# Engineering a nanobody against a peptidyl-prolyl cis-trans isomerase

The target is a peptidyl-prolyl cis-trans isomerase from the Patescibacteria group: MPTVTDLQITDEIIGTGAAAVAGDKVTVQYVGSLTDGTVFDASASHSADGFTFNLGKGEVIQGWDQGVAGMKEGGKRRLVIPASLAYGDRAVGNVIPANSTLIFEVELVKVQK

The starting binder is a nanobody: QVQLVESGGGLVQPGGSLRLSCVDSRSISGYFISNWYRQAPGKERELVAALFSIGITYYADSVKGRFTISRDNAKNTVYLQMRDLKPEDTAVYYCNLFSPLRYREDPWGQGTQVTVSS

Modelled complex:
């Protein structure tokens, strides 16, 4: 696979609700995988309610702060995140190698002010 | 401030068993990977076992078949069951929780000493 150097955003579903902007508290459902299809994380394994964070505050990897911004509630995006916007040269366990490109399917469930 | 507390270490004879515990006063369900590391004197800290939230496990070759990692989300506890212990397992054992979505640096705890001696 060619090296990914920029965040790639594909809207799979355009939501009809409130737009998420920096400063909002957002709740998402997601699945994270490597470019070879290996799933390394999923919100369903944590809770049925999804994952809640404050957008644009560095609480998550940079690719998420950039890639979730502008989604509307009910929307779904595919994010292809280069290592520079994810974990960089840091390996995570024996599953995510250093300098990995990450793929997330992200559904924006709720936007709160 | 200390967020992770390891316990369950001790002195044990070769062939013995110990179960280490790691308790986090926060929820462990927000972390996708739970890890146990160990550090023997004069050596670098090494990853011994990992448990991903989706059920994938990793074990270092030196402990495979003898150690089992598990977690209980309701108790906010990660366990390392160690069986058939050997002198080379002597080390301070540390747990660590990692969440790649939540960019944060968790400090190491004090660890728990495991000593295997004949």
């Amino acid at each position: 696979m060619p090296t990914v150097t920029d965040l790639q955003i594909t809207d799979e579903i355009i939501g009809t609700g409130a737009a998420a902007v920096a400063g909002d508290k957002v709740t998402v459902q997601y699945v994270g995988s490597l470019t070879d299809g290996t799933v390394f994380d999923a919100s369903a394994s944590h809770s049925a309610d999804g994952f809640t964070f404050n957008l644009g505050k560095g609480e998550v990897i940079q690719g998420w702060d950039q890639g979730v911004a502008g989604m509307k509630e009910g929307g779904k995006r595919r994010l292809v995140i280069p290592a520079s916007l994810a974990y960089g040269d840091r390996a995570v366990g024996n599953v995510i190698p250093a300098n990995s490109t990450l793929i997330f399917e992200v559904e924006l469930v709720k936007v709160q002010k | 401030q200390v967020q992770l507390v390891e316990s369950g270490g001790g002195l044990v004879q070769p062939g013995g068993s110990l179960r280490l515990s790691c308790v986090d006063s926060r929820s462990i369900s927000g972390y996708f990977i739970s890890n146990w590391y160990r550090q023997a004197p004069g050596k670098e800290r090494e990853l011994v076992a990992a448990l991903f939230s989706i059920g994938i496990t990793y074990y270092a070759d030196s402990v495979k078949g003898r150690f089992t990692i598990s977690r209980d989300n309701a108790k906010n506890t990660v366990y390392l069951q160690m069986r058939d212990l050997k002198p080379e397992d002597t080390a301070v054992y540390y747990c660590n929780l990692f969440s790649p979505l939540r960019y944060r640096e968790d400090p190491w705890g004090q660890g728990t000493q495991v000593t295997v001696s004949s």

The site includes the target's aromatic residues Tyr30, Phe40, Phe51, Trp64, Tyr87 and Phe104, along with Asp41 and His46. Its loops contribute Gly58 to Ile61, Arg90, and Val92 to Ile96.

All structures and binding effects described here are computed, not measured. Each round changes the parent, meaning the best design so far, beginning with a nanobody that has no reliable modelled pose. Residues are numbered sequentially along each chain, without an antibody numbering scheme.

## Round 1: Phe32Asn + Pro100Tyr

Phe32Asn + Pro100Tyr in the binder is expected to lower affinity for the target. The changes lie in CDR1 and CDR3. Neither parent nor variant can be placed with confidence, so contacts offer no explanation. The parent stays.

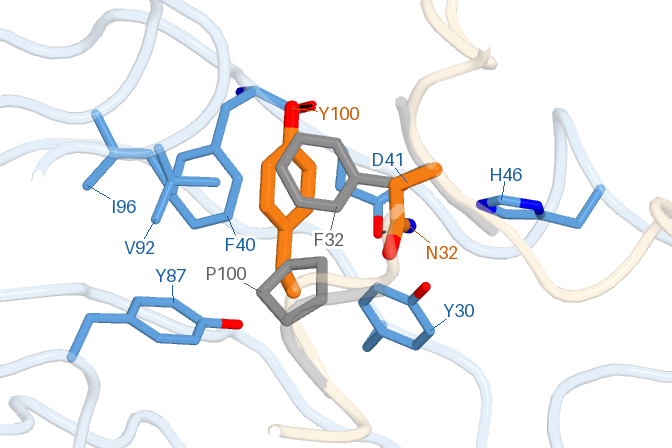
Phe32Asn and Pro100Tyr near target Phe40, Asp41, His46 and Tyr87, with old side chains gray, new ones orange and target residues blue. Only one of the repeated predictions is pictured each time, with dashes for its possible hydrogen bonds; the description keeps to bonds found in a majority of the models.

## Round 2: Ile54Val

The Ile54Val mutant looks like an improvement in predicted binding. A credible pose appears, with Val54 of CDR2 resting against target Val39, Phe40 and Asp41. Valine keeps isoleucine's branched, nonpolar shape with one carbon fewer, which may fit this surface better. The change is carried forward.

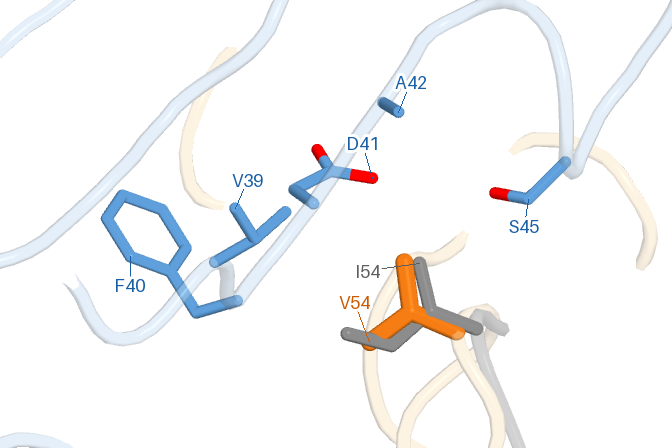
Ile54Val beside target Val39, Phe40 and Asp41.

## Round 3: Leu101Asn

Relative to the parent, Leu101Asn seems to disfavor complex formation in the model. Leu101 of CDR3 sits in a pocket lined by target Tyr30, Phe51, Trp64 and Phe104, while its backbone hydrogen-bonds to that of target Val60 and Ile61. With asparagine, the pose becomes uncertain. Burying a polar amide among these rings is probably costly, and Leu101 is retained.

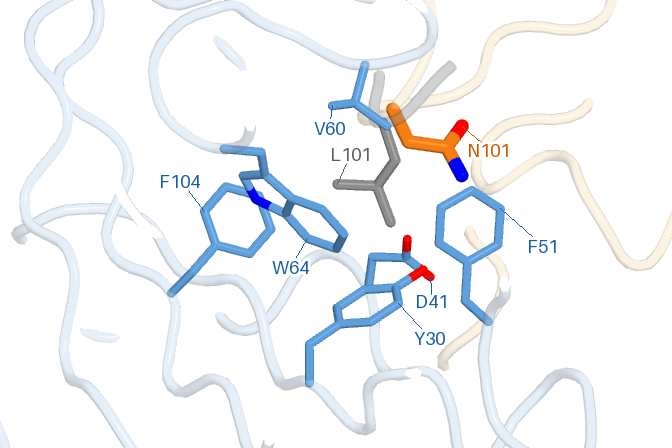
Leu101Asn among target Tyr30, Phe51, Trp64 and Phe104.

## Round 4: Arg102Gly

With Arg102Gly, the binder is predicted to bind about as before. Arg102 of CDR3 lies against target Phe51, whereas glycine only grazes target Glu59 to Ile61. Binder Phe32 also leaves target Val92 and Ile96. These contacts appear dispensable at this stage, but with no gain the parent stands.

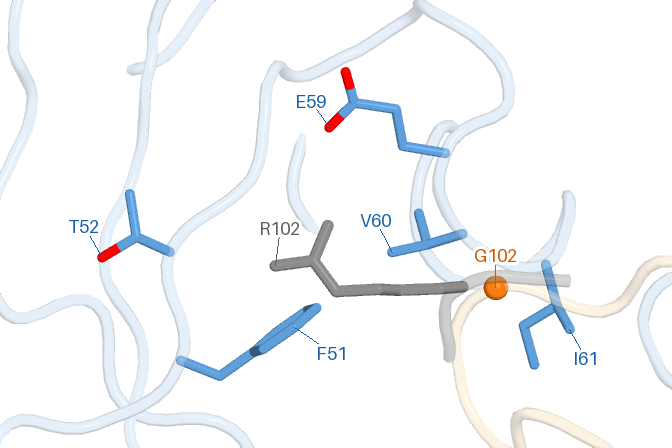
Arg102Gly near target Phe51, Glu59, Val60 and Ile61.

## Round 5: Ile33Pro

Against the parent, Ile33Pro is predicted to make a poorer binder. Ile33 of CDR1 contacts target Val92, and the proline variant has no dependable pose. Proline restricts the backbone and lacks an amide hydrogen, so it may distort this region. The change is dropped.

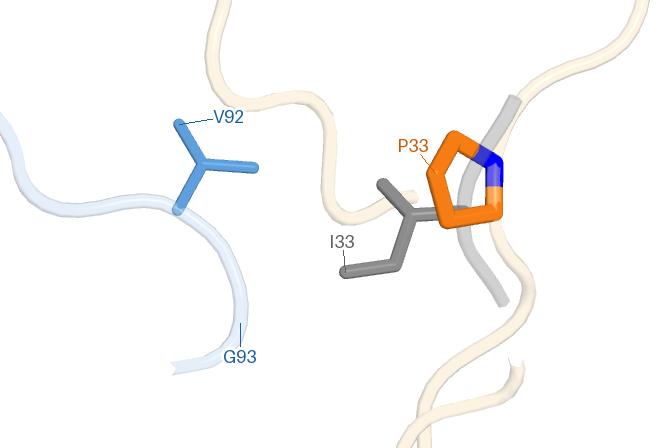
Ile33Pro near target Val92 and Gly93, with the variant laid onto the parent's pose.

## Round 6: Phe98Glu + Leu101Ile

Given Phe98Glu + Leu101Ile, the variant is expected to surpass the parent in binding. In CDR3, Glu98 trades phenylalanine's contact with target Tyr87 for a salt bridge to target Arg90, while still touching Val92. Ile101 occupies the aromatic pocket and adds packing against target Val60, keeping the backbone bond to Ile61 but not to Val60. Charge pairing and pocket fit could each contribute, and both changes enter the parent.

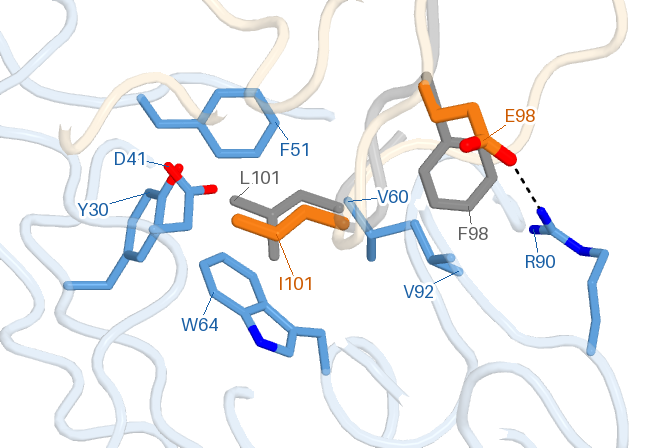
Phe98Glu and Leu101Ile with target Arg90, Val92, Phe51, Val60 and Trp64.

## Round 7: Phe32Gly + Tyr103Lys

Phe32Gly + Tyr103Lys is expected to raise affinity. Lys103 of CDR3 preserves the backbone hydrogen bond to target Glu59 and adds contact with target Val60 and Ile61, plausibly through its long hydrocarbon stem. Gly32 gives up packing on target Asp41, but binder Ser29 and Gly30 gain hydrogen bonds in the target's His46–Ser47 segment, perhaps because CDR1 is more flexible. Although contacts with target Gly93 are lost, the pair is kept.

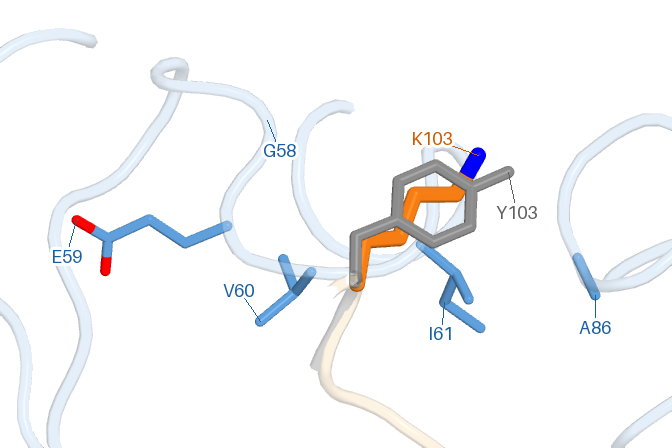
Tyr103Lys beside target Glu59, Val60 and Ile61.

## Round 8: Ser53Ala + Arg102Leu

The Ser53Ala + Arg102Leu mutant looks like a step backward in predicted affinity. Without a hydroxyl, Ala53 of CDR2 cannot hydrogen-bond to target Ser45, and the CDR1 bonds gained in round 7 disappear. Leu102 preserves arginine's contacts with target Phe51 and Tyr87. The lost polar contacts may matter, but neither change is isolated. The parent is unchanged.

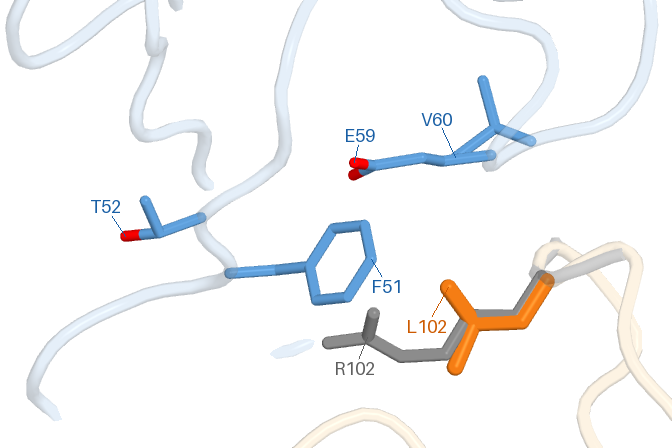
Arg102Leu near target Phe51, Thr52, Glu59 and Val60.

## Round 9: Gly30Glu + Ser53Ala + Pro100Leu

Relative to the parent, Gly30Glu + Ser53Ala + Pro100Leu seems to favor complex formation in the model. Glu30 and Ala53 lose the hydrogen bonds their predecessors make to the target's Ser45–Ser47 segment. Leu100 keeps proline's contact with target Asp41 and backbone bond to Tyr87, but leaves Phe40 and Ile96. Binder Arg102 gains a bond to the backbone of target Thr52, and the Ser29 backbone gains one to target His46.

With so much lost, the contacts do not readily explain the result. All three changes are adopted, showing that Ser53Ala can be tolerated.

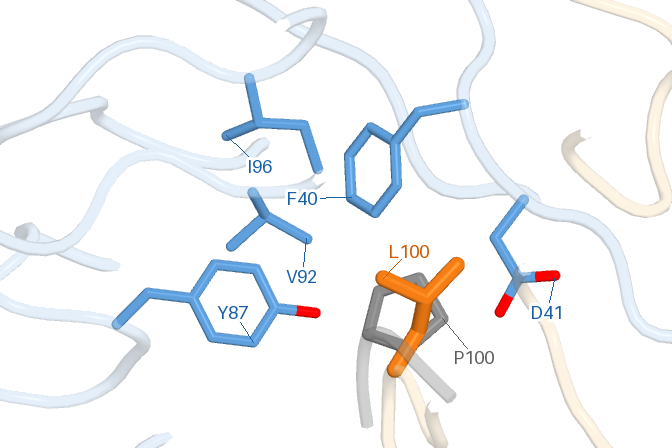
Pro100Leu among target Phe40, Asp41, Tyr87 and Ile96.

## Round 10: Ile101Trp + Arg102Phe + Lys103Asn

With Ile101Trp + Arg102Phe + Lys103Asn, the binder is predicted to bind much more loosely. Of isoleucine's pocket contacts, Trp101 retains only target Phe51, and the backbone bond to Ile61 is gone. Phe102 loses target Phe51 and Thr52, and Asn103 makes no lasting contact. Tryptophan may be too bulky for the pocket, though any of the three could dislodge CDR3. None is kept.

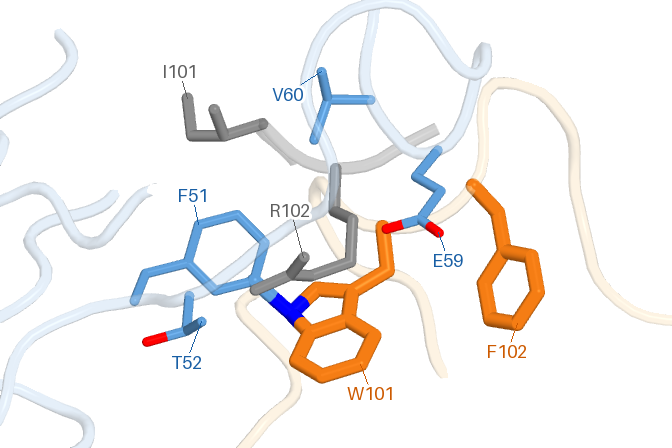
Ile101Trp and Arg102Phe near target Phe51, Thr52, Glu59 and Val60, with the parent laid onto the new pose.

## Round 11: Tyr58Ser + Ser99Asp

Against the parent, Tyr58Ser + Ser99Asp is predicted to make a better binder. Tyr58 of CDR2 packs against and hydrogen-bonds to target Asn94, whereas the shorter serine bonds to the backbone of target Gly93. Position 99 in CDR3 has no stable target contact before or after. A small polar residue may suit this target loop, but an indirect effect of Asp99 is also possible. Both are carried forward.

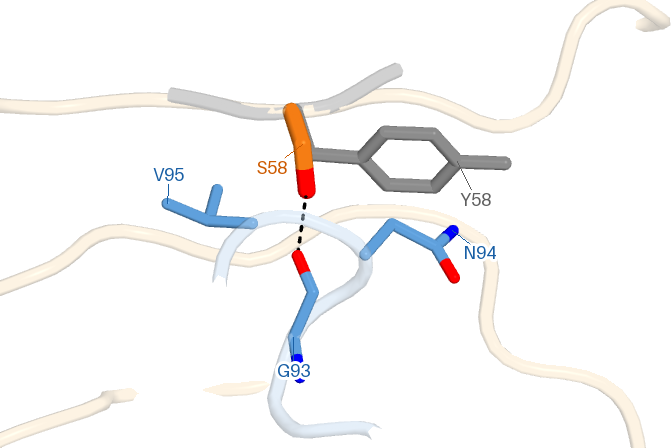
Tyr58Ser beside target Gly93, Asn94 and Val95.

## Round 12: Leu100Phe + Arg102Ser

Given Leu100Phe + Arg102Ser, the variant is expected to fall far short of the parent in binding. Phe100 adds contacts with target Phe40, Tyr87, Val92 and Ile96, while Ser102 loses target Phe51 and Thr52. Removing arginine has little effect in round 4, so either it matters more now that it bonds to Thr52, or the new ring strains the fit. The parent stays.

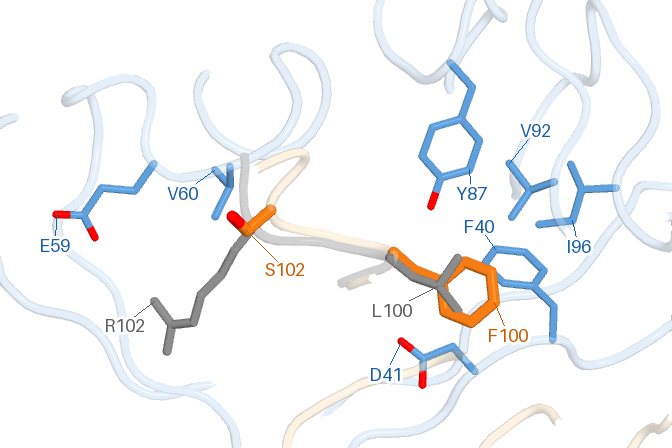
Leu100Phe and Arg102Ser with target Phe40, Tyr87, Ile96, Glu59 and Val60.

## Round 13: Ala50Ile + Val54Ala

Ala50Ile + Val54Ala is expected to lower affinity sharply. In CDR2, Ile50 barely reaches target Gly93, against which alanine packs, and Ala54 loses target Asp41. Binder Leu47 and Phe52 also leave Gly93, with Phe52 picking up target Val92 and Ile96. Extra bulk at 50 may displace the loop, and alanine may underfill position 54. The pair is discarded.

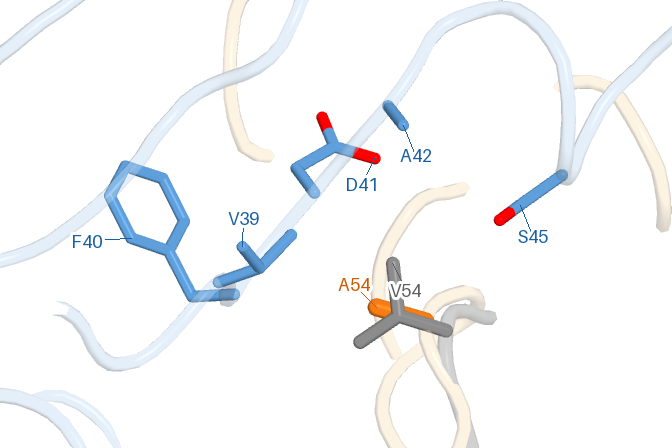
Val54Ala beside target Val39, Phe40 and Asp41.

## Round 14: Phe52Ile + Ile101Tyr

The Phe52Ile + Ile101Tyr mutant looks like a large step backward in predicted binding. In the parent, Phe52 of CDR2 spans target Phe40, Gly93 and Val95, and Ile101 fills the aromatic pocket. The variant has no trustworthy pose. As in round 10, a ring at 101 may be too large, although losing the ring at 52 could also be responsible. Neither change is kept.

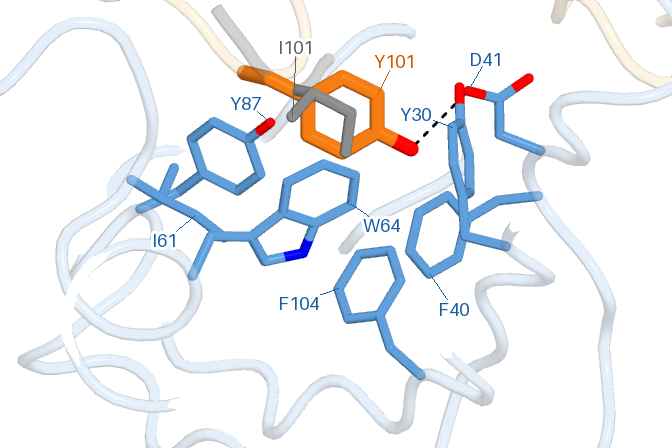
Ile101Tyr among target Tyr30, Ile61, Trp64 and Phe104.

## Round 15: Ile33Leu

Relative to the parent, Ile33Leu seems to favor complex formation in the model. Ile33 by now only brushes target Val92, whereas leucine packs against target Gly93. Branching farther from the backbone may help it reach this flat patch. Binder Lys103 regains contact with target Ile61, while Ser58 loses its bond to Gly93. The variant becomes the parent.

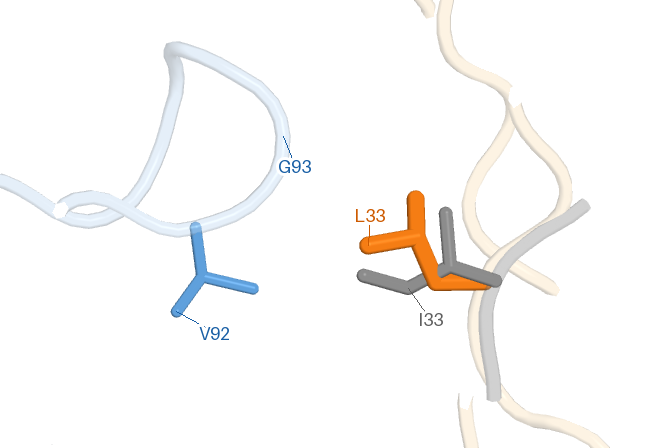
Ile33Leu beside target Val92 and Gly93.

## Round 16: Ser29Tyr + Leu100Tyr

With Ser29Tyr + Leu100Tyr, the binder is predicted to bind far more loosely. Tyr29 of CDR1 adds packing and hydrogen bonds at target His46 and Ser47, and Tyr100 reaches the same residues as Phe100 in round 12. These gains do not explain the outcome, and they show that more contacts need not mean better predicted binding. The parent stands.

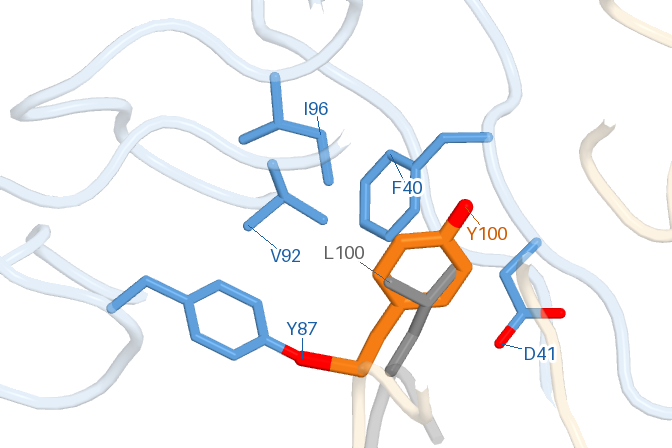
Leu100Tyr among target Phe40, Asp41, Tyr87, Val92 and Ile96.

## The resulting design

The best design comes from round 15. It has a confidently modelled interface and is predicted to bind far better than the starting nanobody.

Its sequence is: QVQLVESGGGLVQPGGSLRLSCVDSRSISEYGLSNWYRQAPGKERELVAALFAVGITSYADSVKGRFTISRDNAKNTVYLQMRDLKPEDTAVYYCNLEDLIRKREDPWGQGTQVTVSS

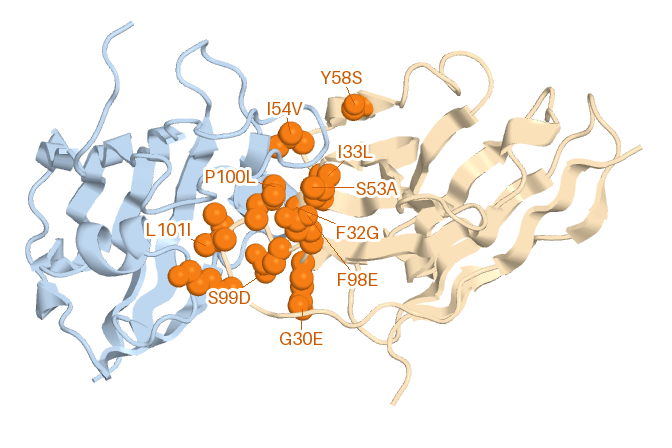
The final complex, with the target pale blue, the binder pale orange and side chains that differ from the start as orange spheres.

## What this target wants from a binder

In CDR3, the predictions favor a medium-sized aliphatic residue at 101, filling the pocket of target Tyr30, Phe51, Val60, Trp64 and Phe104. Around it, the favored design pairs Glu98 with target Arg90 and places Leu100 against target Asp41. Its long-chained Arg102 and Lys103 lie along target Phe51–Thr52 and Glu59–Ile61, respectively. Backbone hydrogen bonds to target Glu59, Ile61 and Tyr87 help hold this loop.

Elsewhere, the predictions favor a compact, branched valine at 54 against target Val39 to Asp41, and leucine at 33 against target Gly93. Binder Leu47, the small Ala50, the aromatic Phe52, Ile56 and the polar Ser58 cover the rest of the target's Gly93–Val95 loop, while the Ser29 backbone bonds to target His46.

The clearest things to avoid are polar asparagine at 101 and proline at 33, each predicted to weaken binding alone. Aromatic rings at 100 or 101, and Ala50Ile with Val54Ala, also accompany predicted losses, but these are tested only in combination, so their individual costs remain uncertain.